User: What surface does this nanobody cover on its target, a Pseudomonas PqqD family chaperone from lasso peptide biosynthesis?

Target: MSEITLSTHLSRVPDLIATEMDGDLVMMSIEKGQYFGIGGIGSRVWTLLETPMSIADLARIILQEYEVDEVTCQADLLTFAQDLLDHGVVRAS

Starting nanobody: QVQLQESGGGLVQAGGSLRLSCAASGNISTSDISGWYRQAPGKEREFVAAIKALDLMFYADSVKGRFTISRDNAKNTVYLQMNSLKPEDTAVYYCASGNNRYWGQGTQVTVSS

Structure prediction before any mutation:
């Protein structure tokens, strides 16, 4: 189990099935009989991950585009990234 | 004391829609709400949907593409929009917080054929 930090780079796992539904991104999880949805700022983050990026760079872009607190943004991104990692939809490096 | 109050249930025809609300009071926020669960008569309570940081949302496969979870932090409320309802969605719907330590009293959803 690796610890993620702001310097950790994220990339999408290839061959995920994803589609838009009512403006949200919908993805199928193979584990636990569940599927993911990503909306709001999270959907922008997913779009940015079309190319691998560090969490720090993701935070920088989100802070430029949205009116959010920096510390909260960073904490939320780390939590979000860990959730995606735990469900096997991103890789960390 | 933490109190969760579900509302918005009712009787609806198959194919119809309902929106459930879970209002939190006391010293909890919408970030502490674990999500929505449901229990049909004679069955175990089952997971329906949850919403996490940056609007990462999880749904049970049985509600895929039909239910949408959201939240309004200003109102301290989490919503479950239920579309394309089926008779098998008939259940008492609960919201939960505190790692499922606190539950509301539930709201009945009945979908007629």
């Amino acid at each position: 189990m690796s610890e993620i930090t702001l310097s950790t780079h994220l990339s999408r796992v290839p061959d995920l099935i994803a589609t838009e539904m009512d403006g949200d991104l919908v993805m199928m999880s193979i584990e636990k009989g569940q599927y993911f949805g990503i909306g709001g700022i999270g959907s922008r983050v997913w779009t940015l991950l079309e190319t691998p990026m560090s969490i720090a760079d993701l935070a920088r872009i989100i802070l430029q585009e949205y009116e959010v607190d920096e510390v909260t943004c960073q904490a939320d991104l780390l939590t979000f990234a860990q959730d995606l990692l735990d469900h096997g939809v991103v890789r960390a490096s | 004391q933490v109190q969760l109050q579900e509302s918005g249930g009712g009787l609806v025809q198959a194919g119809g829609s309902l929106r459930l609300s879970c209002a939190a009071s006391g010293n909890i926020s919408t970030s502490d709400i674990s999500g929505w669960y449901r229990q049909a008569p004679g069955k175990e309570r089952e997971f329906v949907a949850a919403i996490k940081a940056l609007d990462l949302m999880f749904y049970a496969d049985s509600v895929k593409g039909r239910f949408t979870i959201s939240r309004d932090n200003a109102k301290n409320t989490v919503y479950l929009q239920m579309n394309s309802l089926k008779p098998e969605d008939t259940a008492v719907y609960y919201c939960a917080s505190g790692n499922n330590r606190y539950w509301g009293q539930g709201t009945q959803v009945t979908v007629s054929s």

Model: It covers an exposed strand edge, from Q34 to I38, and the neighboring helices that carry I41, F80, D83 and H87. The nanobody's CDR2 runs along the strand, pairing backbone to backbone, and reaches across to the helices. Residues are numbered sequentially along each chain, not by an antibody scheme. All structures and binding effects here are computed rather than measured, so they may be mistaken.

User: What does D55S do in the nanobody's CDR2?

Model: It is predicted to be neutral, so the starting design remains the current lead. Both aspartate and serine rest against the target's G39 and form a backbone hydrogen bond with it. That bond needs no particular side chain, which may be why the charge seems dispensable.

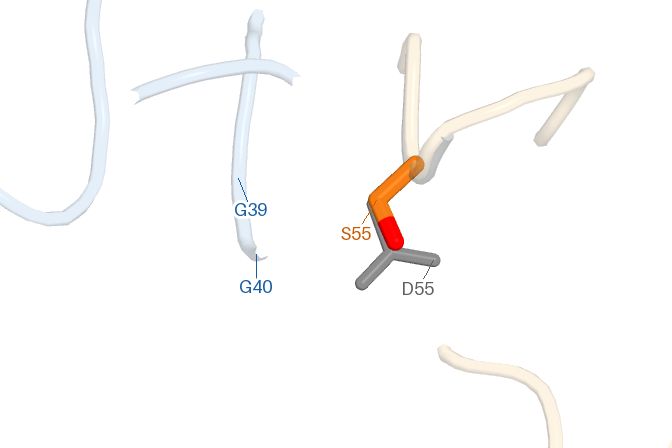
D55S beside target G39 and G40, with the old side chain in gray, the new one in orange and the target's residues in blue. Only one of the repeated predictions is pictured each time, with dashes for its possible hydrogen bonds; the text follows the consensus of the predictions, so the two can differ.

User: How does L56N/Y59R fare?

Model: This mutant ranks far lower and cannot be placed on the target with confidence. In the current lead, L56 nestles among the target's F36, I38, F80, D83 and L84, while Y59 bonds to the backbone of target Y35. Polar asparagine probably suits that largely hydrophobic pocket poorly, although arginine may share the blame.

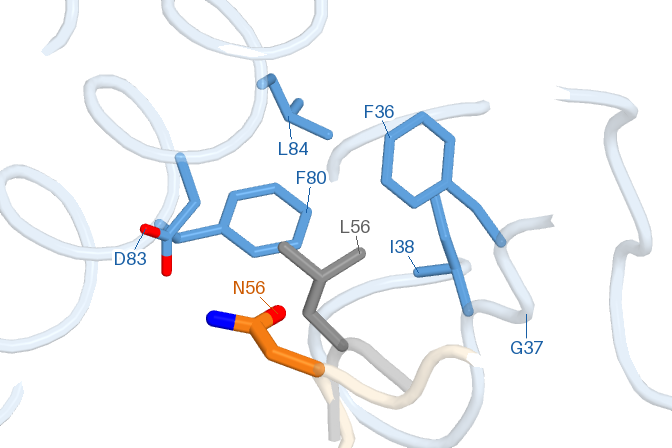
L56N laid onto the earlier design's pose, among target F36, I38, F80, D83 and L84.

User: And F58I/Y59Q?

Model: The pair is predicted to be neutral and is not kept. F58 lies against the target's F36 and H87, whereas isoleucine touches Q34 and F36. Glutamine preserves the backbone bond to target Y35. Nearby, the binder's L54 loses its backbone bond to G42, and D55 leaves G39, suggesting that these links are not essential.

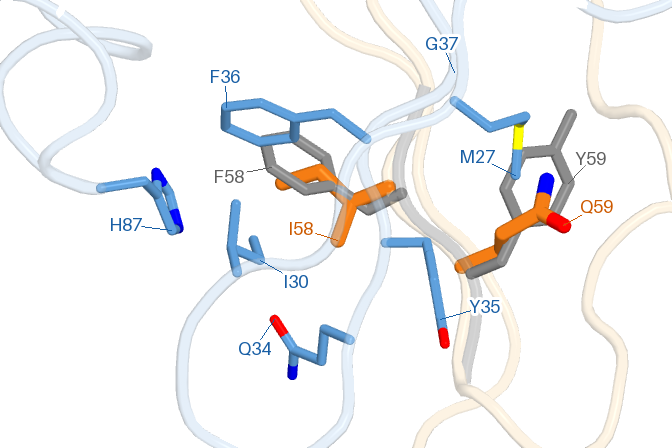
F58I/Y59Q near target Q34, Y35, F36 and H87.

User: What happens with A53L?

Model: It gives a poorer predicted binder. The original alanine sits against T79 on a target helix, and no reliable pose emerges for the leucine mutant. There may be too little room for a larger, branched side chain.

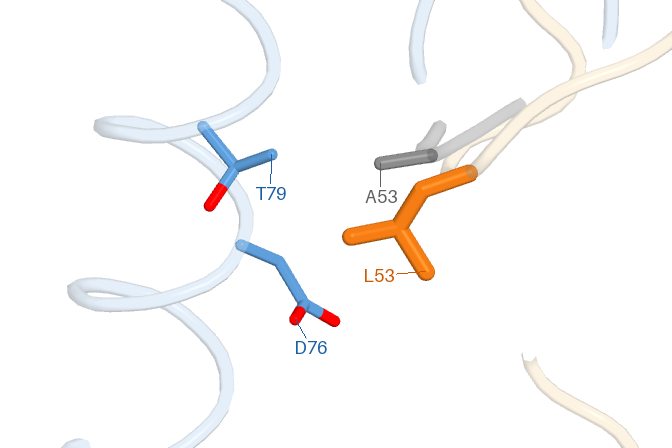
A53L next to target D76 and T79.

User: What about M57T?

Model: Threonine is predicted to diminish binding. M57 hydrogen bonds to the backbone of target G37 and lies over G37 and I38. The mutant's placement is uncertain, but a short, polar side chain would plausibly cover that strand less well than long, flexible methionine.

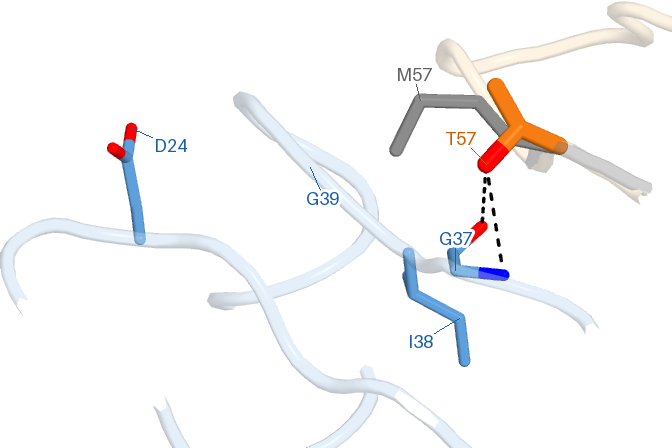
M57T by target D24, G37, I38 and G39.

User: How does A53G compare with the current lead?

Model: It ranks far lower, with no dependable pose. Glycine removes the methyl group that meets the target's T79 and makes the backbone more flexible. Since leucine also fares poorly, this position seems to want a side chain, but a small one.

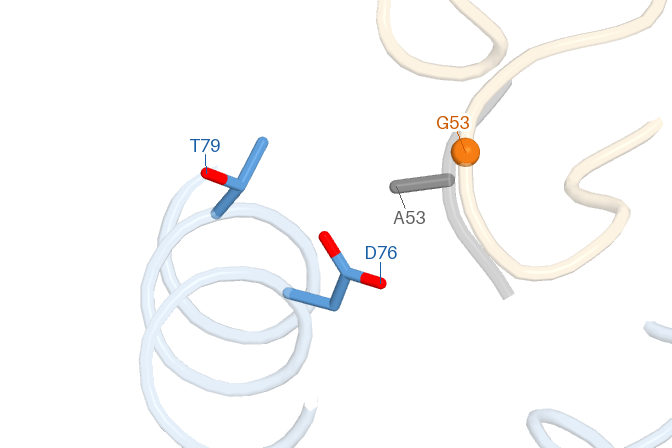
A53G alongside target D76 and T79.

User: What is the prediction for L56P?

Model: It is predicted to be strongly deleterious. How this mutant would sit is unresolved, but proline lacks leucine's reach into the pocket lined by target F36, I38, F80 and L84. Its ring also constrains the backbone, which could distort CDR2 beside the strand pairing.

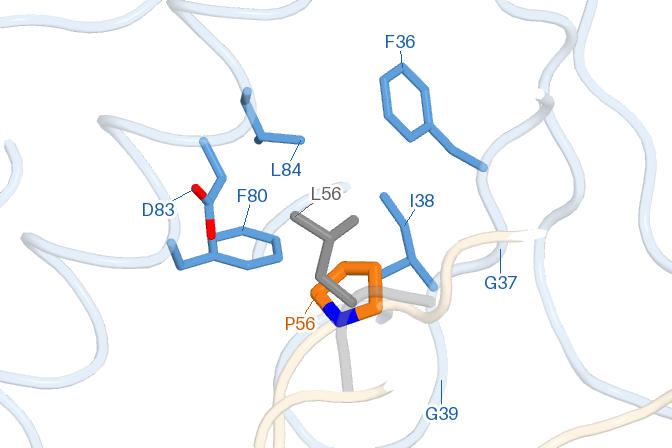
L56P superimposed on the earlier design's pose, with target F36, I38, F80, D83 and L84.

User: And L54D?

Model: The mutant is a much poorer predicted binder. L54 fits among the target's I41, D76, L77 and F80, with a backbone bond to G42. Aspartate yields no trustworthy pose. It would put a negative charge in a greasy recess beside acidic D76, a likely source of both repulsion and costly loss of surrounding water.

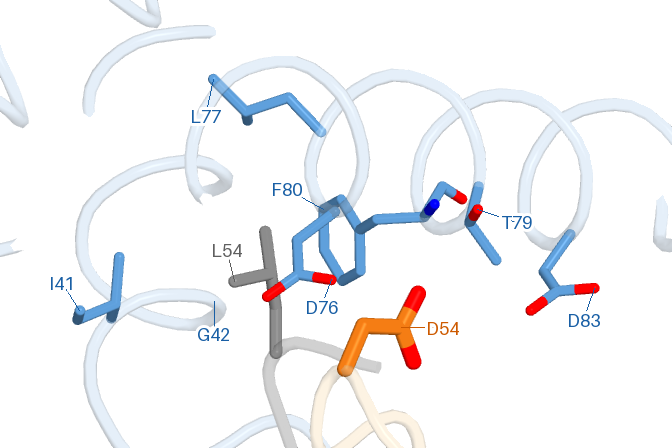
L54D overlaid on the earlier design's pose, near target I41, D76, L77 and F80.

User: Where does K52R rank?

Model: It ranks higher and becomes the current lead. Lysine and arginine each form a salt bridge with the target's D83, so the contacts alone do not explain the gain. Arginine's flat guanidinium group may meet the carboxylate with more favorable geometry.

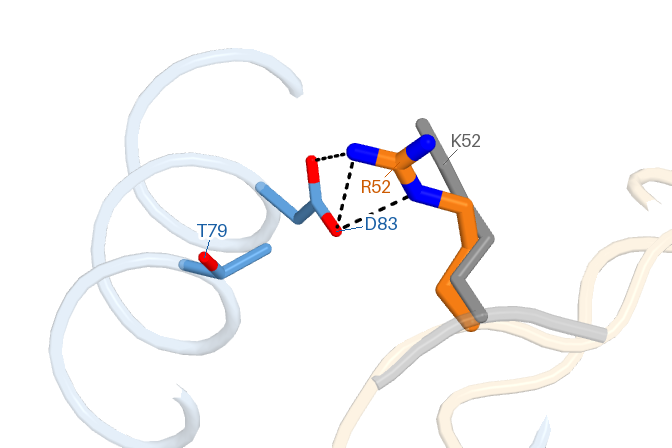
K52R near target T79 and D83.

User: What does F58Y/Y59M do on top of that?

Model: Together they are predicted to boost binding, and both join R52 in the current lead. Tyrosine keeps phenylalanine's contacts with target F36 and H87, reaches I30 and D83, and hydrogen bonds to D83 and H87. Methionine retains the backbone bond to Y35. Elsewhere, the binder's R52 settles against D83 and its framework K64 meets M27, while the L54 backbone bond to G42 and the D55 links to G39 disappear. The added hydroxyl is a plausible contributor, but neither substitution is tested alone.

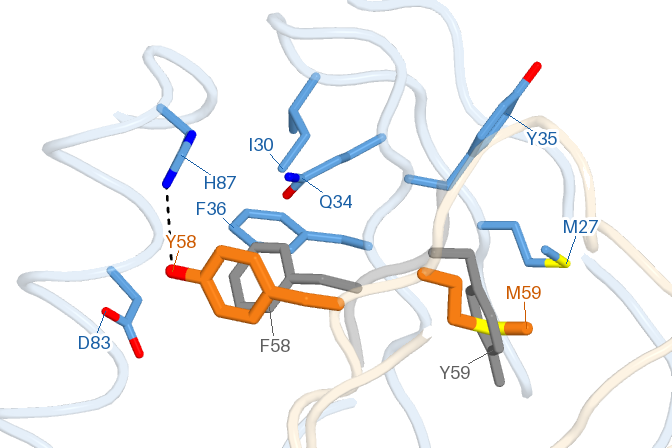
F58Y/Y59M with target I30, Y35, F36, D83 and H87.

User: How about Y58L/M59Y?

Model: This combination is predicted to be deleterious. Leucine touches only the target's Q34 and F36, giving up tyrosine's contact with I30 and its hydrogen bonds to D83 and H87. The backbone bond from position 59 to target Y35 persists, but binder K64 leaves M27. The shorter, nonpolar side chain at 58 may account for the decline, though the change at 59 could also matter.

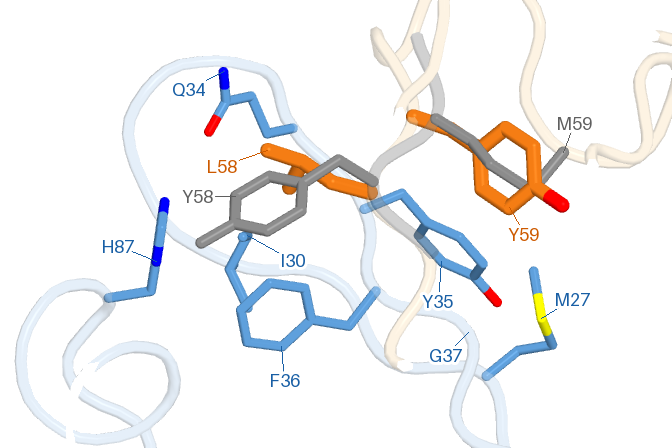
Y58L/M59Y beside target I30, Q34, Y35, F36 and H87.

User: What comes of L54F/M59Y?

Model: It ranks far below the current lead. Phenylalanine keeps leucine's neighbors, reaches the target's V45 and restores the backbone bond to G42. Y59 rests on target Y35 while keeping its backbone bond, and binder D55 returns to G39. However, the binder's Y58 loses its hold on D83, and K64 loses M27. The larger ring might shift CDR2 unfavorably, but the contacts do not clearly explain so large a drop, and the two substitutions cannot be separated.

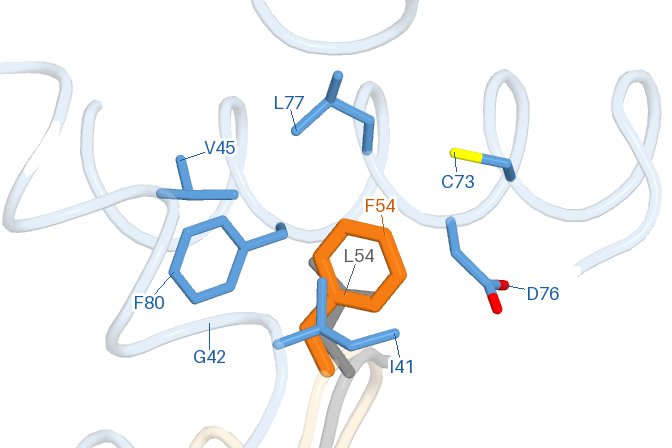
L54F among target I41, G42, V45, D76, L77 and F80.

User: And Y58R?

Model: Arginine makes a better predicted binder, so this mutant is now the current lead. It still lies against the target's I30, F36 and H87, but hydrogen bonds to Q34 instead of D83 and H87. Framework D61 also gains contact with Q34, while binder R52 sits less snugly against D83 and K64 leaves M27. Arginine appears to combine enough length to cover this patch with a polar tip suited to its rim.

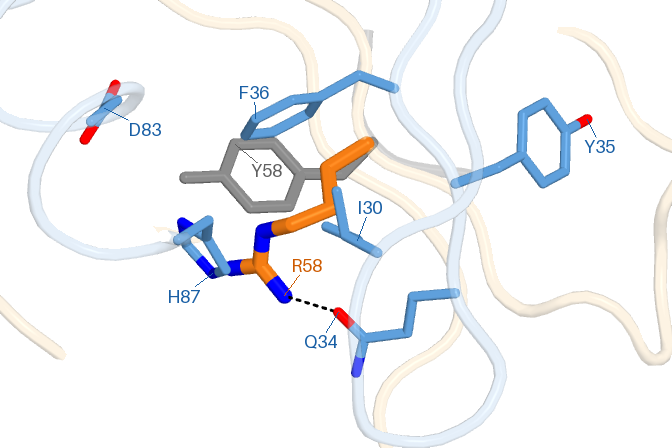
Y58R with target I30, Q34, F36, D83 and H87.

User: What does R52K do in this setting?

Model: Returning to lysine is predicted to diminish binding sharply. R52 forms the salt bridge to target D83, and the lysine mutant has no well-defined pose. Lysine makes that bridge in the starting design, so its shortcomings seem to depend on its surroundings. With position 58 no longer bonding to D83, arginine at 52 may matter more.

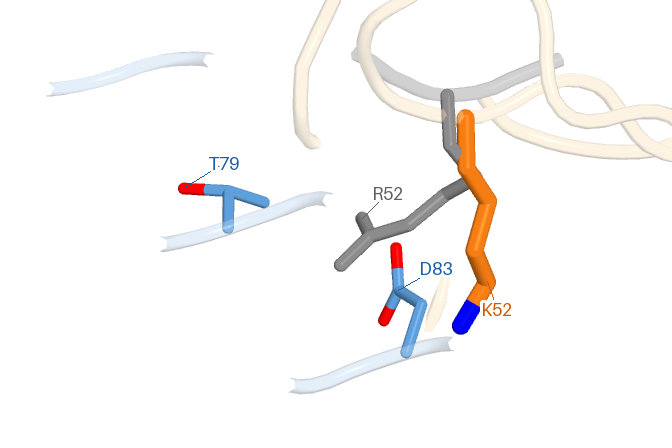
R52K beside target T79 and D83.

User: How does S31T/R58K turn out?

Model: It is a far poorer predicted binder. In CDR1, S31 has no consistent target contact, while threonine touches D76. Lysine at 58 keeps only target F36, losing I30, H87 and the hydrogen bond to Q34, although binder R52 rests more closely on D83. That suggests positive charge alone cannot replace arginine's broad tip, but S31T may contribute too.

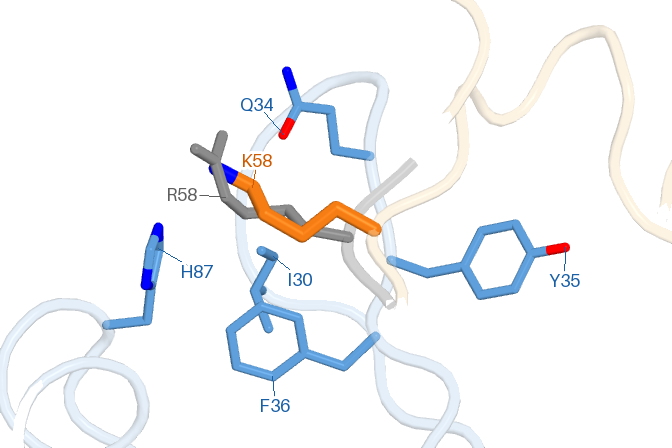
R58K near target I30, Q34, F36 and H87.

User: What about M57S?

Model: Serine is predicted to be highly deleterious. In the current lead, M57 covers the target's G37 and bonds to its backbone, while the mutant's position is left in doubt. Serine, like threonine, could in principle make that backbone bond, so the results for both point to a role for methionine's long, nonpolar side chain.

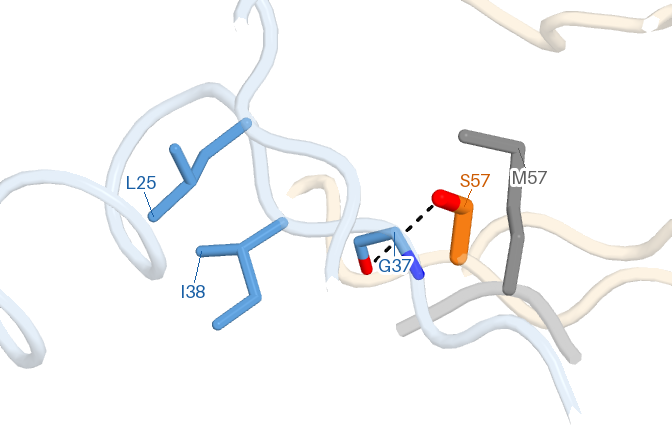
M57S by target L25, G37 and I38.

User: Which design is best overall?

Model: The one carrying K52R/F58R/Y59M. It ranks far higher than the starting nanobody, and its interface is predicted with confidence.

Final nanobody: QVQLQESGGGLVQAGGSLRLSCAASGNISTSDISGWYRQAPGKEREFVAAIRALDLMRMADSVKGRFTISRDNAKNTVYLQMNSLKPEDTAVYYCASGNNRYWGQGTQVTVSS

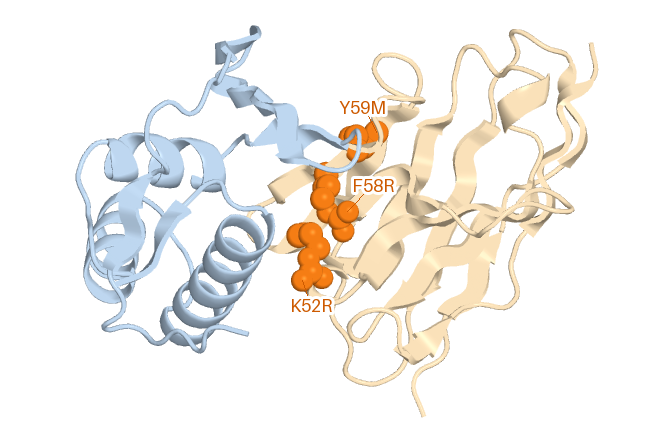
The whole final complex, with the target in pale blue, the binder in pale orange and the side chains that differ from the start as orange spheres.

User: What does this target want from a binder?

Model: The predictions favor a CDR2 that pairs with the target's strand edge, with binder positions 57 and 59 bonding to the backbones of G37 and Y35, and framework D61 continuing to G33. Leucines at 54 and 56 fill the hydrophobic recesses around target F80. Alanine suits the spot at 53 against T79, and methionine suits 57. Arginine is preferred both at 52, for the salt bridge to D83, and at 58, where it spans I30, F36 and H87 and bonds to Q34. Position 55 accepts serine or aspartate, and 59 seems fairly permissive, though it is never varied alone.

The predictions argue against aspartate at 54, proline at 56, glycine or leucine at 53, short polar residues at 57 and lysine at 52. Phenylalanine at 54, asparagine at 56 and leucine or lysine at 58 also look risky, although each appears only alongside another substitution.